Client: What surface does the binder cover, and what are the starting sequences?

Consultant: It covers a mostly helical face of a DUF309 domain-containing protein from Deinococcus. Every structure and binding outcome here comes from computation rather than experiment.

Target: MRTELREGARLFNEGRYWEAHEAWEAFWRTATGNERIYVQSLILLAAALHKRWVHGRLTRRNYEKALRYLSALPDEFDGVRLQVLAREVEEALEDCRVRPRLPLLPEHGDS

Starting minibinder: MSEEEEEFEEDDRNIRKYWELDKELEKLKKRLKKNPDLSNVEKERILKMMKEIEKMMKEVDEEEEKEEEKEKQ

Folding the sequences together gives this model.
């Protein structure tokens, strides 16, 4: 179900990275194909941001592994431009005022 | 057949261990805040446990960094 994927995105956008990870792990357990690769990358991105901004640790391993998973996906996936996301996360690792954002899937495209 | 899957499962296990340690650290911080009447001995014990947890979290990251450096040779 995509409910956990959307819940993780909401939590990620709020900077609640460990909670986003828990929601995305629930999705990951049954995910397959490109959706599995995608959520694996999201889990790694959330871990990198959490370590950086909650514990003051700058390690690039989780971020670099996330990039490898993202490179296996189309340039745009699930409404997300993956290279833009990767850039926003890299900027956020350097500057806490940068907030990476995932789109929250609307029920219809009109605003 | 599942080498990529085993790699992520190991990564997720390490991330999960990191999160579980972080949860324990937060419980200890809350215990200190919630119980200002703890004796100095009890406070020191809790602070020592917190320091040990933080060291374990750092070790998880460092072990992964060493593995990556070996593979670059």
């Amino acid at each position: 179900m995509r409910t956990e994927l959307r819940e993780g995105a909401r939590l990620f956008n709020e900077g609640r990275y460990w909670e986003a990870h828990e929601a995305w792990e629930a999705f990951w357990r049954t995910a397959t194909g490109n959706e599995r690769i995608y959520v694996q990358s999201l889990i790694l991105l959330a871990a990198a941001l959490h370590k950086r901004w909650v514990h003051g640790r700058l390690t690039r391993r989780n971020y670099e592994k996330a990039l490898r998973y993202l490179s296996a996906l189309p340039d745009e996936f699930d409404g997300v431009r993956l290279q833009v996301l990767a850039r926003e996360v890299e900027e956020a690792l350097e500057d806490c005022r940068v907030r990476p954002r995932l789109p929250l899937l609307p029920e219809h495209g009109d605003s | 057949m599942s080498e990529e899957e085993e790699e992520f499962e190991e990564d997720d296990r390490n991330i999960r261990k990191y999160w579980e340690l972080d949860k324990e650290l937060e419980k200890l911080k809350k215990r200190l805040k919630k119980n200002p009447d703890l004796s100095n001995v009890e406070k020191e014990r809790i602070l020592k446990m917190m320091k040990e947890i933080e060291k374990m979290m750092k070790e998880v990251d460092e072990e992964e960094e060493k593995e990556e450096e070996k593979e670059k040779q």

The best design so far serves as the template for each trial.

Client: If the template acquires Glu5→Asp/Glu7→Asp/Phe8→Val, which way does binding move?

Consultant: Probably nowhere; predicted binding stays flat. In the binder's first helix, Asp7 loses the salt bridge to target Lys65, while the smaller Val8 keeps target Trp28, Gln40 and Tyr69 but gives up Ile43 and Leu44. A new salt bridge from binder Glu9 to target Arg36 may help compensate.

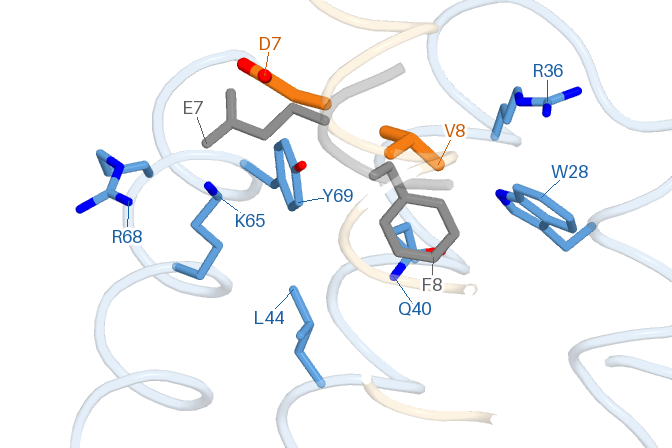
Phe8→Val/Glu7→Asp near target Trp28, Lys65 and Tyr69, with old side chains gray, new ones orange and target residues blue. These views use one predicted model apiece and draw its polar contacts as dashes; the description keeps to bonds found in a majority of the models.

Client: How would you characterise Glu5→Trp/Phe8→Tyr/Leu25→Gln?

Consultant: Impaired binding is predicted, with no reliable placement of the binder. Tyr8 adds a hydroxyl where phenylalanine meets oily target Ile43 and Leu44, and Trp5 adds bulk near target Arg36. Either might interfere.

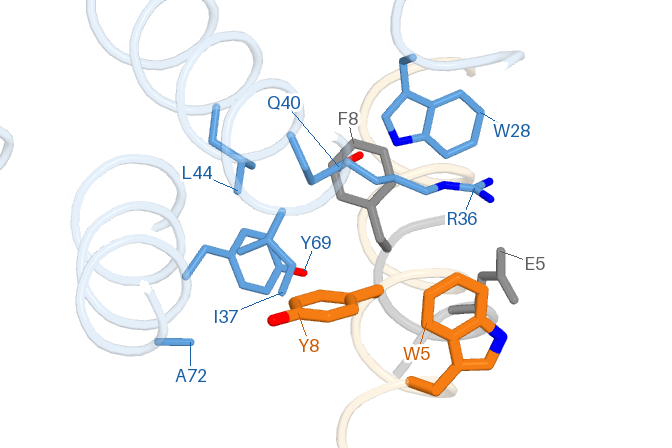
Phe8→Tyr/Glu5→Trp near target Trp28, Arg36 and Leu44.

Client: In which direction does Glu7→Asp/Asp11→Gln/Glu68→Val shift affinity?

Consultant: Downward; predicted affinity drops, and the binding position becomes uncertain. Binder Glu7 and Asp11 both pair with target Lys65 in the template. Shortening one and neutralising the other may leave that lysine without a partner, though Val68 could also contribute.

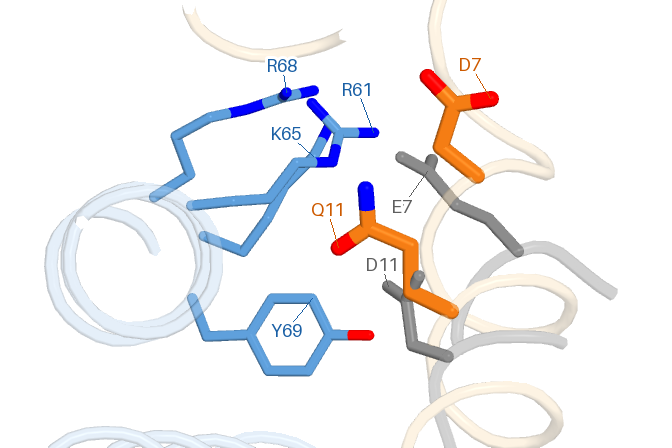
Asp11→Gln/Glu7→Asp near target Arg61, Lys65 and Arg68.

Client: Does Ile15→Phe/Trp19→Val/Lys58→Trp improve or worsen binding?

Consultant: Neither; it looks neutral in the prediction. Val19 keeps only target Trp18 of the aromatic cluster that tryptophan touches, but the larger Phe15 reaches target Trp18, His21 and His50, perhaps making up the difference. On the second helix, Trp58 rests against target Arg57.

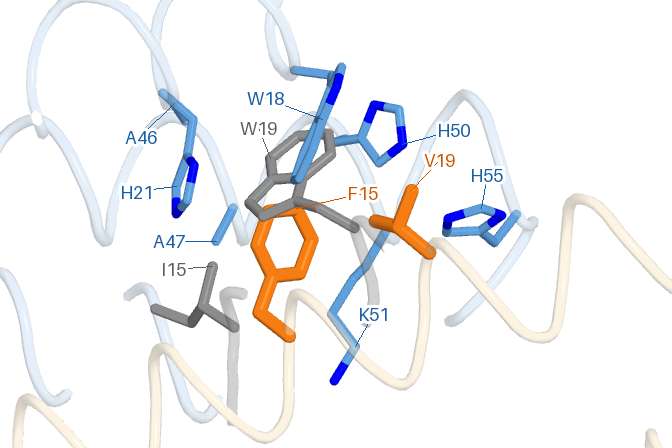
Ile15→Phe/Trp19→Val near target Trp18, His21 and His50.

Client: Does Phe8→Asn/Met57→Leu/Glu65→His strengthen binding?

Consultant: No, predicted binding gets weaker, and no dependable arrangement emerges. Small, polar asparagine seems a poor replacement for a ring lying against target Trp28, Leu44 and Tyr69. Binder Met57's contact with target His55 may also suffer, so the cause stays open.

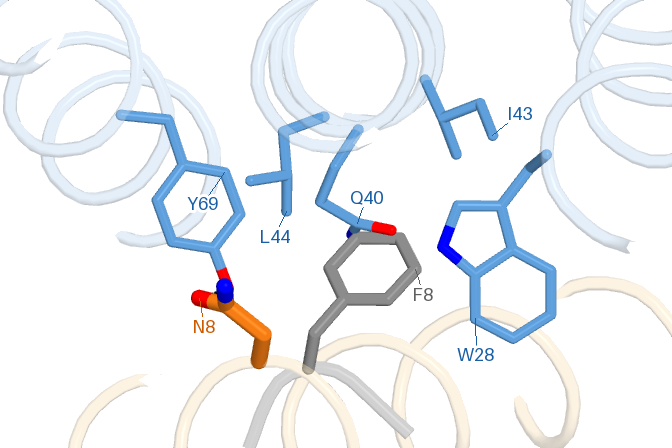
Phe8→Asn near target Trp28, Ile43, Leu44 and Tyr69.

Client: Is binding lost with Leu25→Gln alone?

Consultant: No, it is predicted to be preserved. Leucine has no consistent target contact, and glutamine only grazes target His55. That suggests the other swaps account for the earlier loss with Glu5→Trp/Phe8→Tyr/Leu25→Gln.

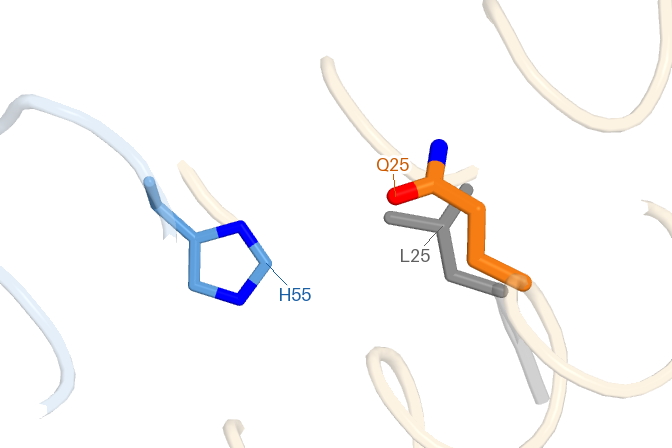
Leu25→Gln near target His55.

Client: Suppose the template takes Ile15→Thr/Tyr18→Trp/Lys58→Asp. Where does binding go?

Consultant: Downward, most likely, and the model cannot settle on a placement. Binder Ile15 normally touches target His21, Leu44 and Ala47, while Tyr18 lies against target His50, Lys51 and His55. A bulkier ring might not fit there, but no single swap can be blamed.

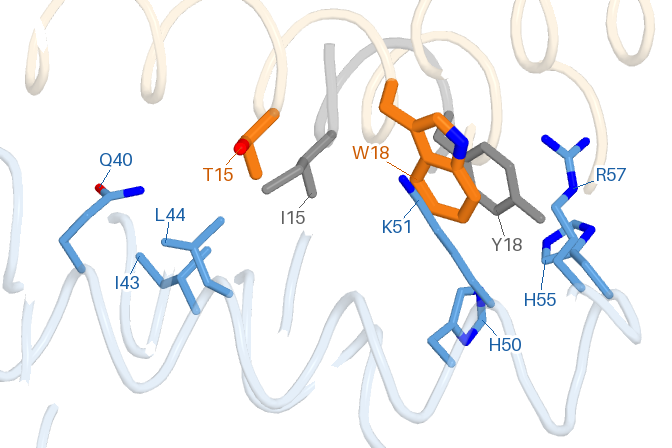
Tyr18→Trp/Ile15→Thr near target Leu44, His50, Lys51 and His55.

Client: What is the binding outcome of Leu25→Val?

Consultant: Unchanged binding, by prediction. Like leucine, valine finds no lasting target contact, so this position appears to lie outside the working interface.

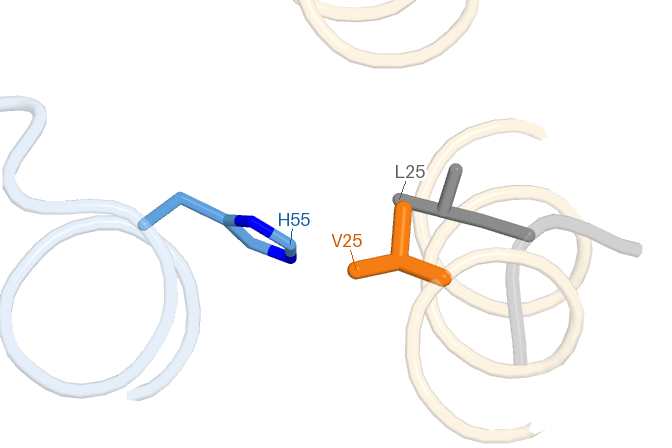
Leu25→Val near target His55.

Client: Which way does Asp12→His/Trp19→Met/Glu68→Asp push affinity?

Consultant: Upward; predicted affinity rises, and this becomes the template. Binder Asp12 hydrogen-bonds to target His21 but sits beside the like-charged Glu25; histidine instead hydrogen-bonds to that glutamate and leans on target Trp28. Flexible Met19 keeps target Trp18 and His21. Asp68 trades an acidic neighbour, target Glu64, for a salt bridge with target Arg61. Relief of repulsion plausibly helps, though the credit is shared.

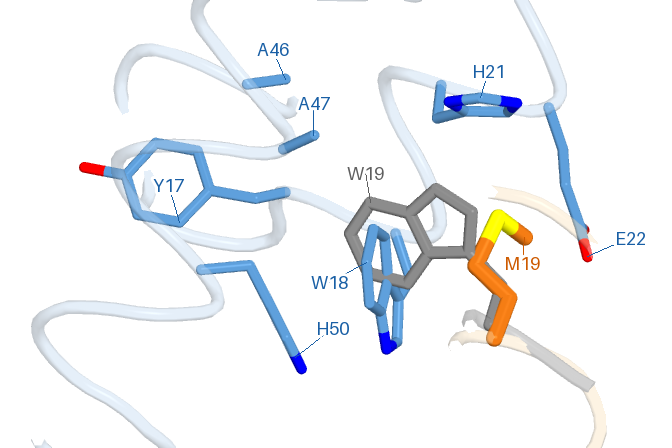
Trp19→Met near target Trp18, His21 and Glu22.

Client: Is binding improved or worsened by Ile15→Thr/Glu26→Met/Glu64→Ala?

Consultant: Improved, by a large predicted margin, and all three swaps carry forward. The contacts don't readily explain it. Thr15 gives up isoleucine's packing and merely brushes the target, Met26 has no consistent contact in this model, and Ala64 touches target Arg61 as glutamate does. Binder Phe8 moves from target Ile43 and Leu44 toward Arg36 and Ile37, adding a backbone hydrogen bond with Gln40, so the helix may sit better. Evidently Thr15, part of an earlier loss, can be accommodated.

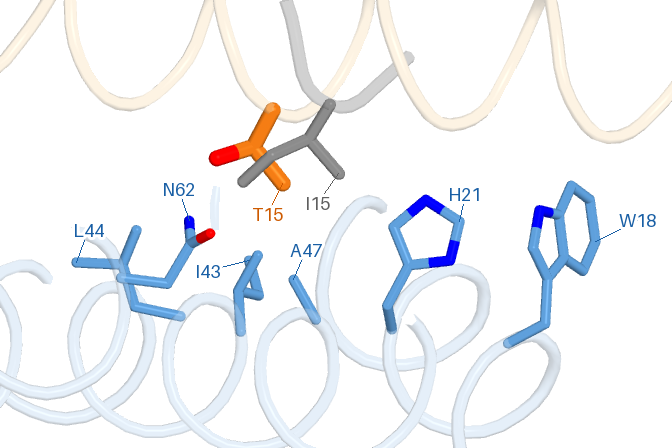
Ile15→Thr near target Ile43, Leu44, Ala47 and Asn62.

Client: Does Asp22→Ser make the binder hold more strongly?

Consultant: Yes, it strengthens predicted binding and joins the template. Serine keeps aspartate's hydrogen bonds to target His50 and His55, suggesting that a small neutral group suffices and may cost less to bury. Binder Asn14 also gains a hydrogen bond to target Arg61.

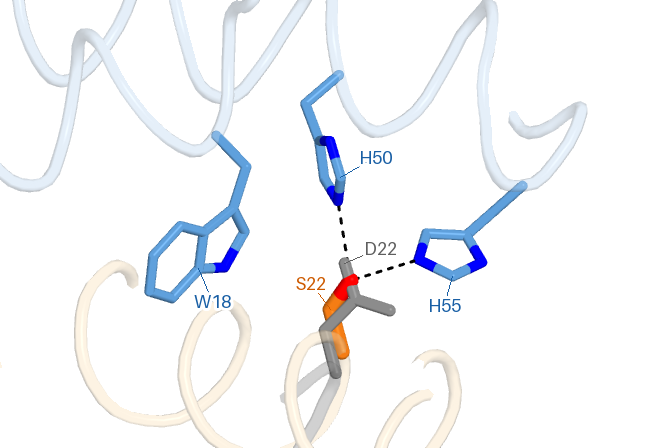
Asp22→Ser near target His50 and His55.

Client: Is any binding lost with Glu7→Ala/Met57→Leu/Asp61→Glu?

Consultant: No, predicted binding holds about level, and the template stays. Ala7 forfeits salt bridges to target Lys65 and Arg68, Leu57 only skims target His55, and Glu61 keeps target Lys51 but loses Arg57. Those lost contacts seem individually dispensable, though binder Tyr18 newly meeting target His55 may compensate.

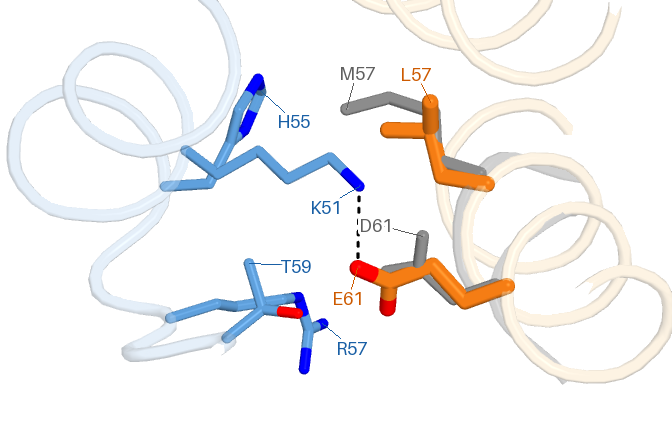
Asp61→Glu/Met57→Leu near target Lys51, His55 and Arg57.

Client: With Asp11→Glu/Ala64→Leu/Glu65→Asp in the template, how would binding move?

Consultant: Sharply downward, the prediction says. Binder Asp11 bridges target Arg61 and Lys65 and hydrogen-bonds to Tyr69; the longer glutamate keeps only Lys65. Leu64 loses alanine's contact with target Arg61, and Asp65 stays clear of the target. Binder Phe8 also slips off target Arg36 and Ile37. Side-chain length at 11 or 64 may matter, but neither swap is isolated.

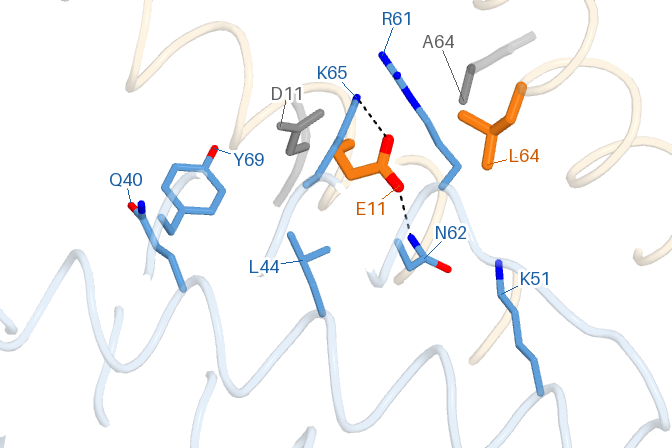
Asp11→Glu/Ala64→Leu near target Arg61, Lys65 and Tyr69.

Client: How would you describe the outcome of Asp61→Glu alone?

Consultant: Essentially unchanged predicted binding. Glutamate keeps both salt bridges, to target Lys51 and Arg57, whose long, flexible side chains can presumably accommodate either acid. The template retains aspartate.

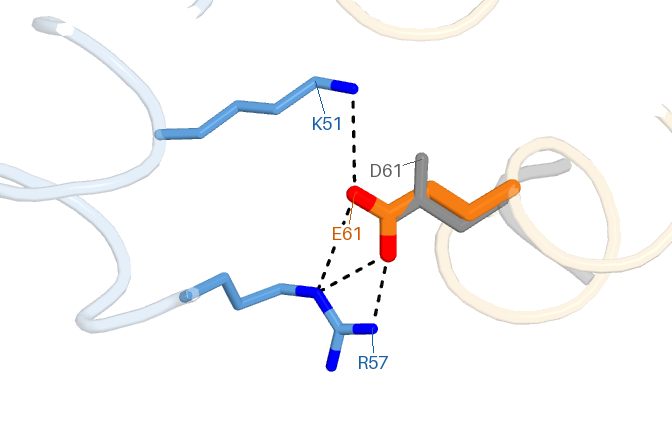
Asp61→Glu near target Lys51 and Arg57.

Client: Where does Met26→Ile shift affinity?

Consultant: In neither direction; predicted affinity is about the same. In the current template, Met26 rests on target Trp18 and His50, whereas isoleucine just grazes target His50 and Val54. That packing apparently adds little, and methionine stays.

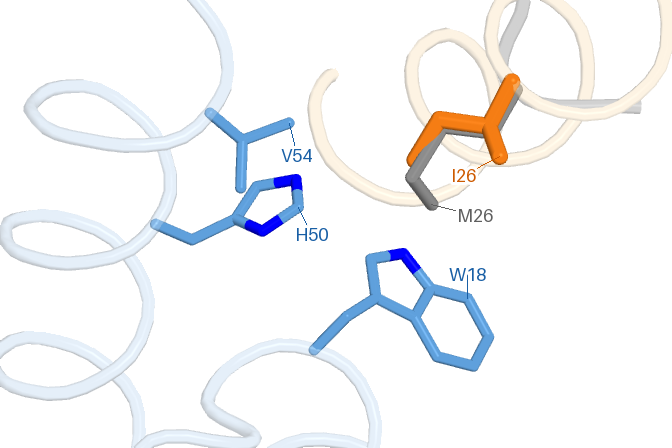
Met26→Ile near target Trp18, His50 and Val54.

Client: Does Tyr18→Arg/Leu25→Arg/Met26→Phe help or hurt binding?

Consultant: It hurts predicted binding greatly, leaving no trustworthy placement. Binder Tyr18 lies against target Lys51, so arginine there would bring positive charges together. Repulsion is plausible, although Arg25 and the bulkier Phe26 may contribute.

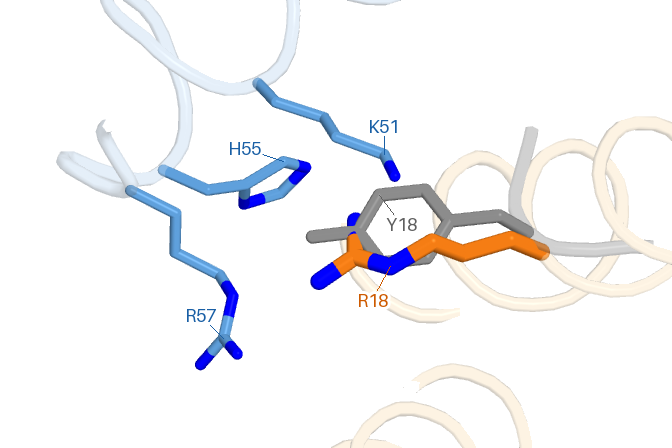
Tyr18→Arg, laid onto the earlier design's pose, near target Lys51, His55 and Arg57.

Client: Which design is best overall?

Consultant: The one carrying Asp12→His/Ile15→Thr/Trp19→Met/Asp22→Ser/Glu26→Met/Glu64→Ala/Glu68→Asp. Its predicted binding is far better than the starting design's, and its interface is modelled with confidence.

Final minibinder: MSEEEEEFEEDHRNTRKYMELSKELMKLKKRLKKNPDLSNVEKERILKMMKEIEKMMKEVDEEAEKEDEKEKQ

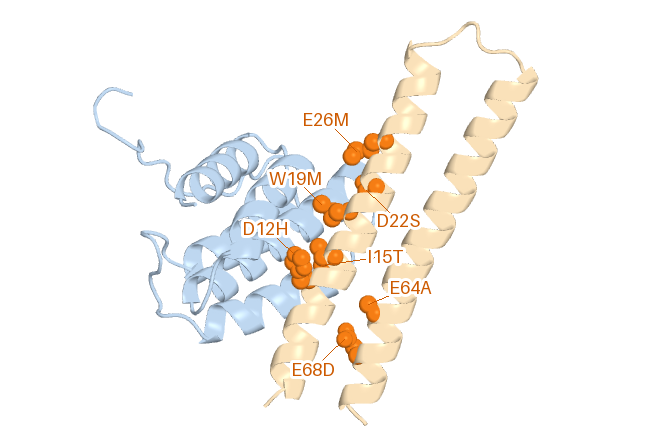
The whole final complex, with the target pale blue, the binder pale orange and side chains that differ from the start as orange spheres.

Client: So what does this target want from a binder?

Consultant: Along the binder's first helix, the predictions favor a hydrophobic residue at 8, with phenylalanine lying against target Trp28, Ile37 and Tyr69. They favor aspartate at 11 for target Arg61, Lys65 and Tyr69, and histidine at 12 beside target Glu25. Further along, the best design places tyrosine at 18 against target Lys51, methionine at 19 against target Trp18 and His21, and serine at 22 for target His50 and His55, the only gain traced to a single swap.

On the second helix, acids at 61 and 68 meet the target's lysines and arginines. Small residues at 15 and 64 accompany the largest gain, while positions 7, 25 and 26 tolerate some change.

The predictions caution against polar groups at 8, lengthening or neutralising Asp11, tryptophan or arginine at 18, and leucine at 64, although each of those warnings comes from swaps made in combination.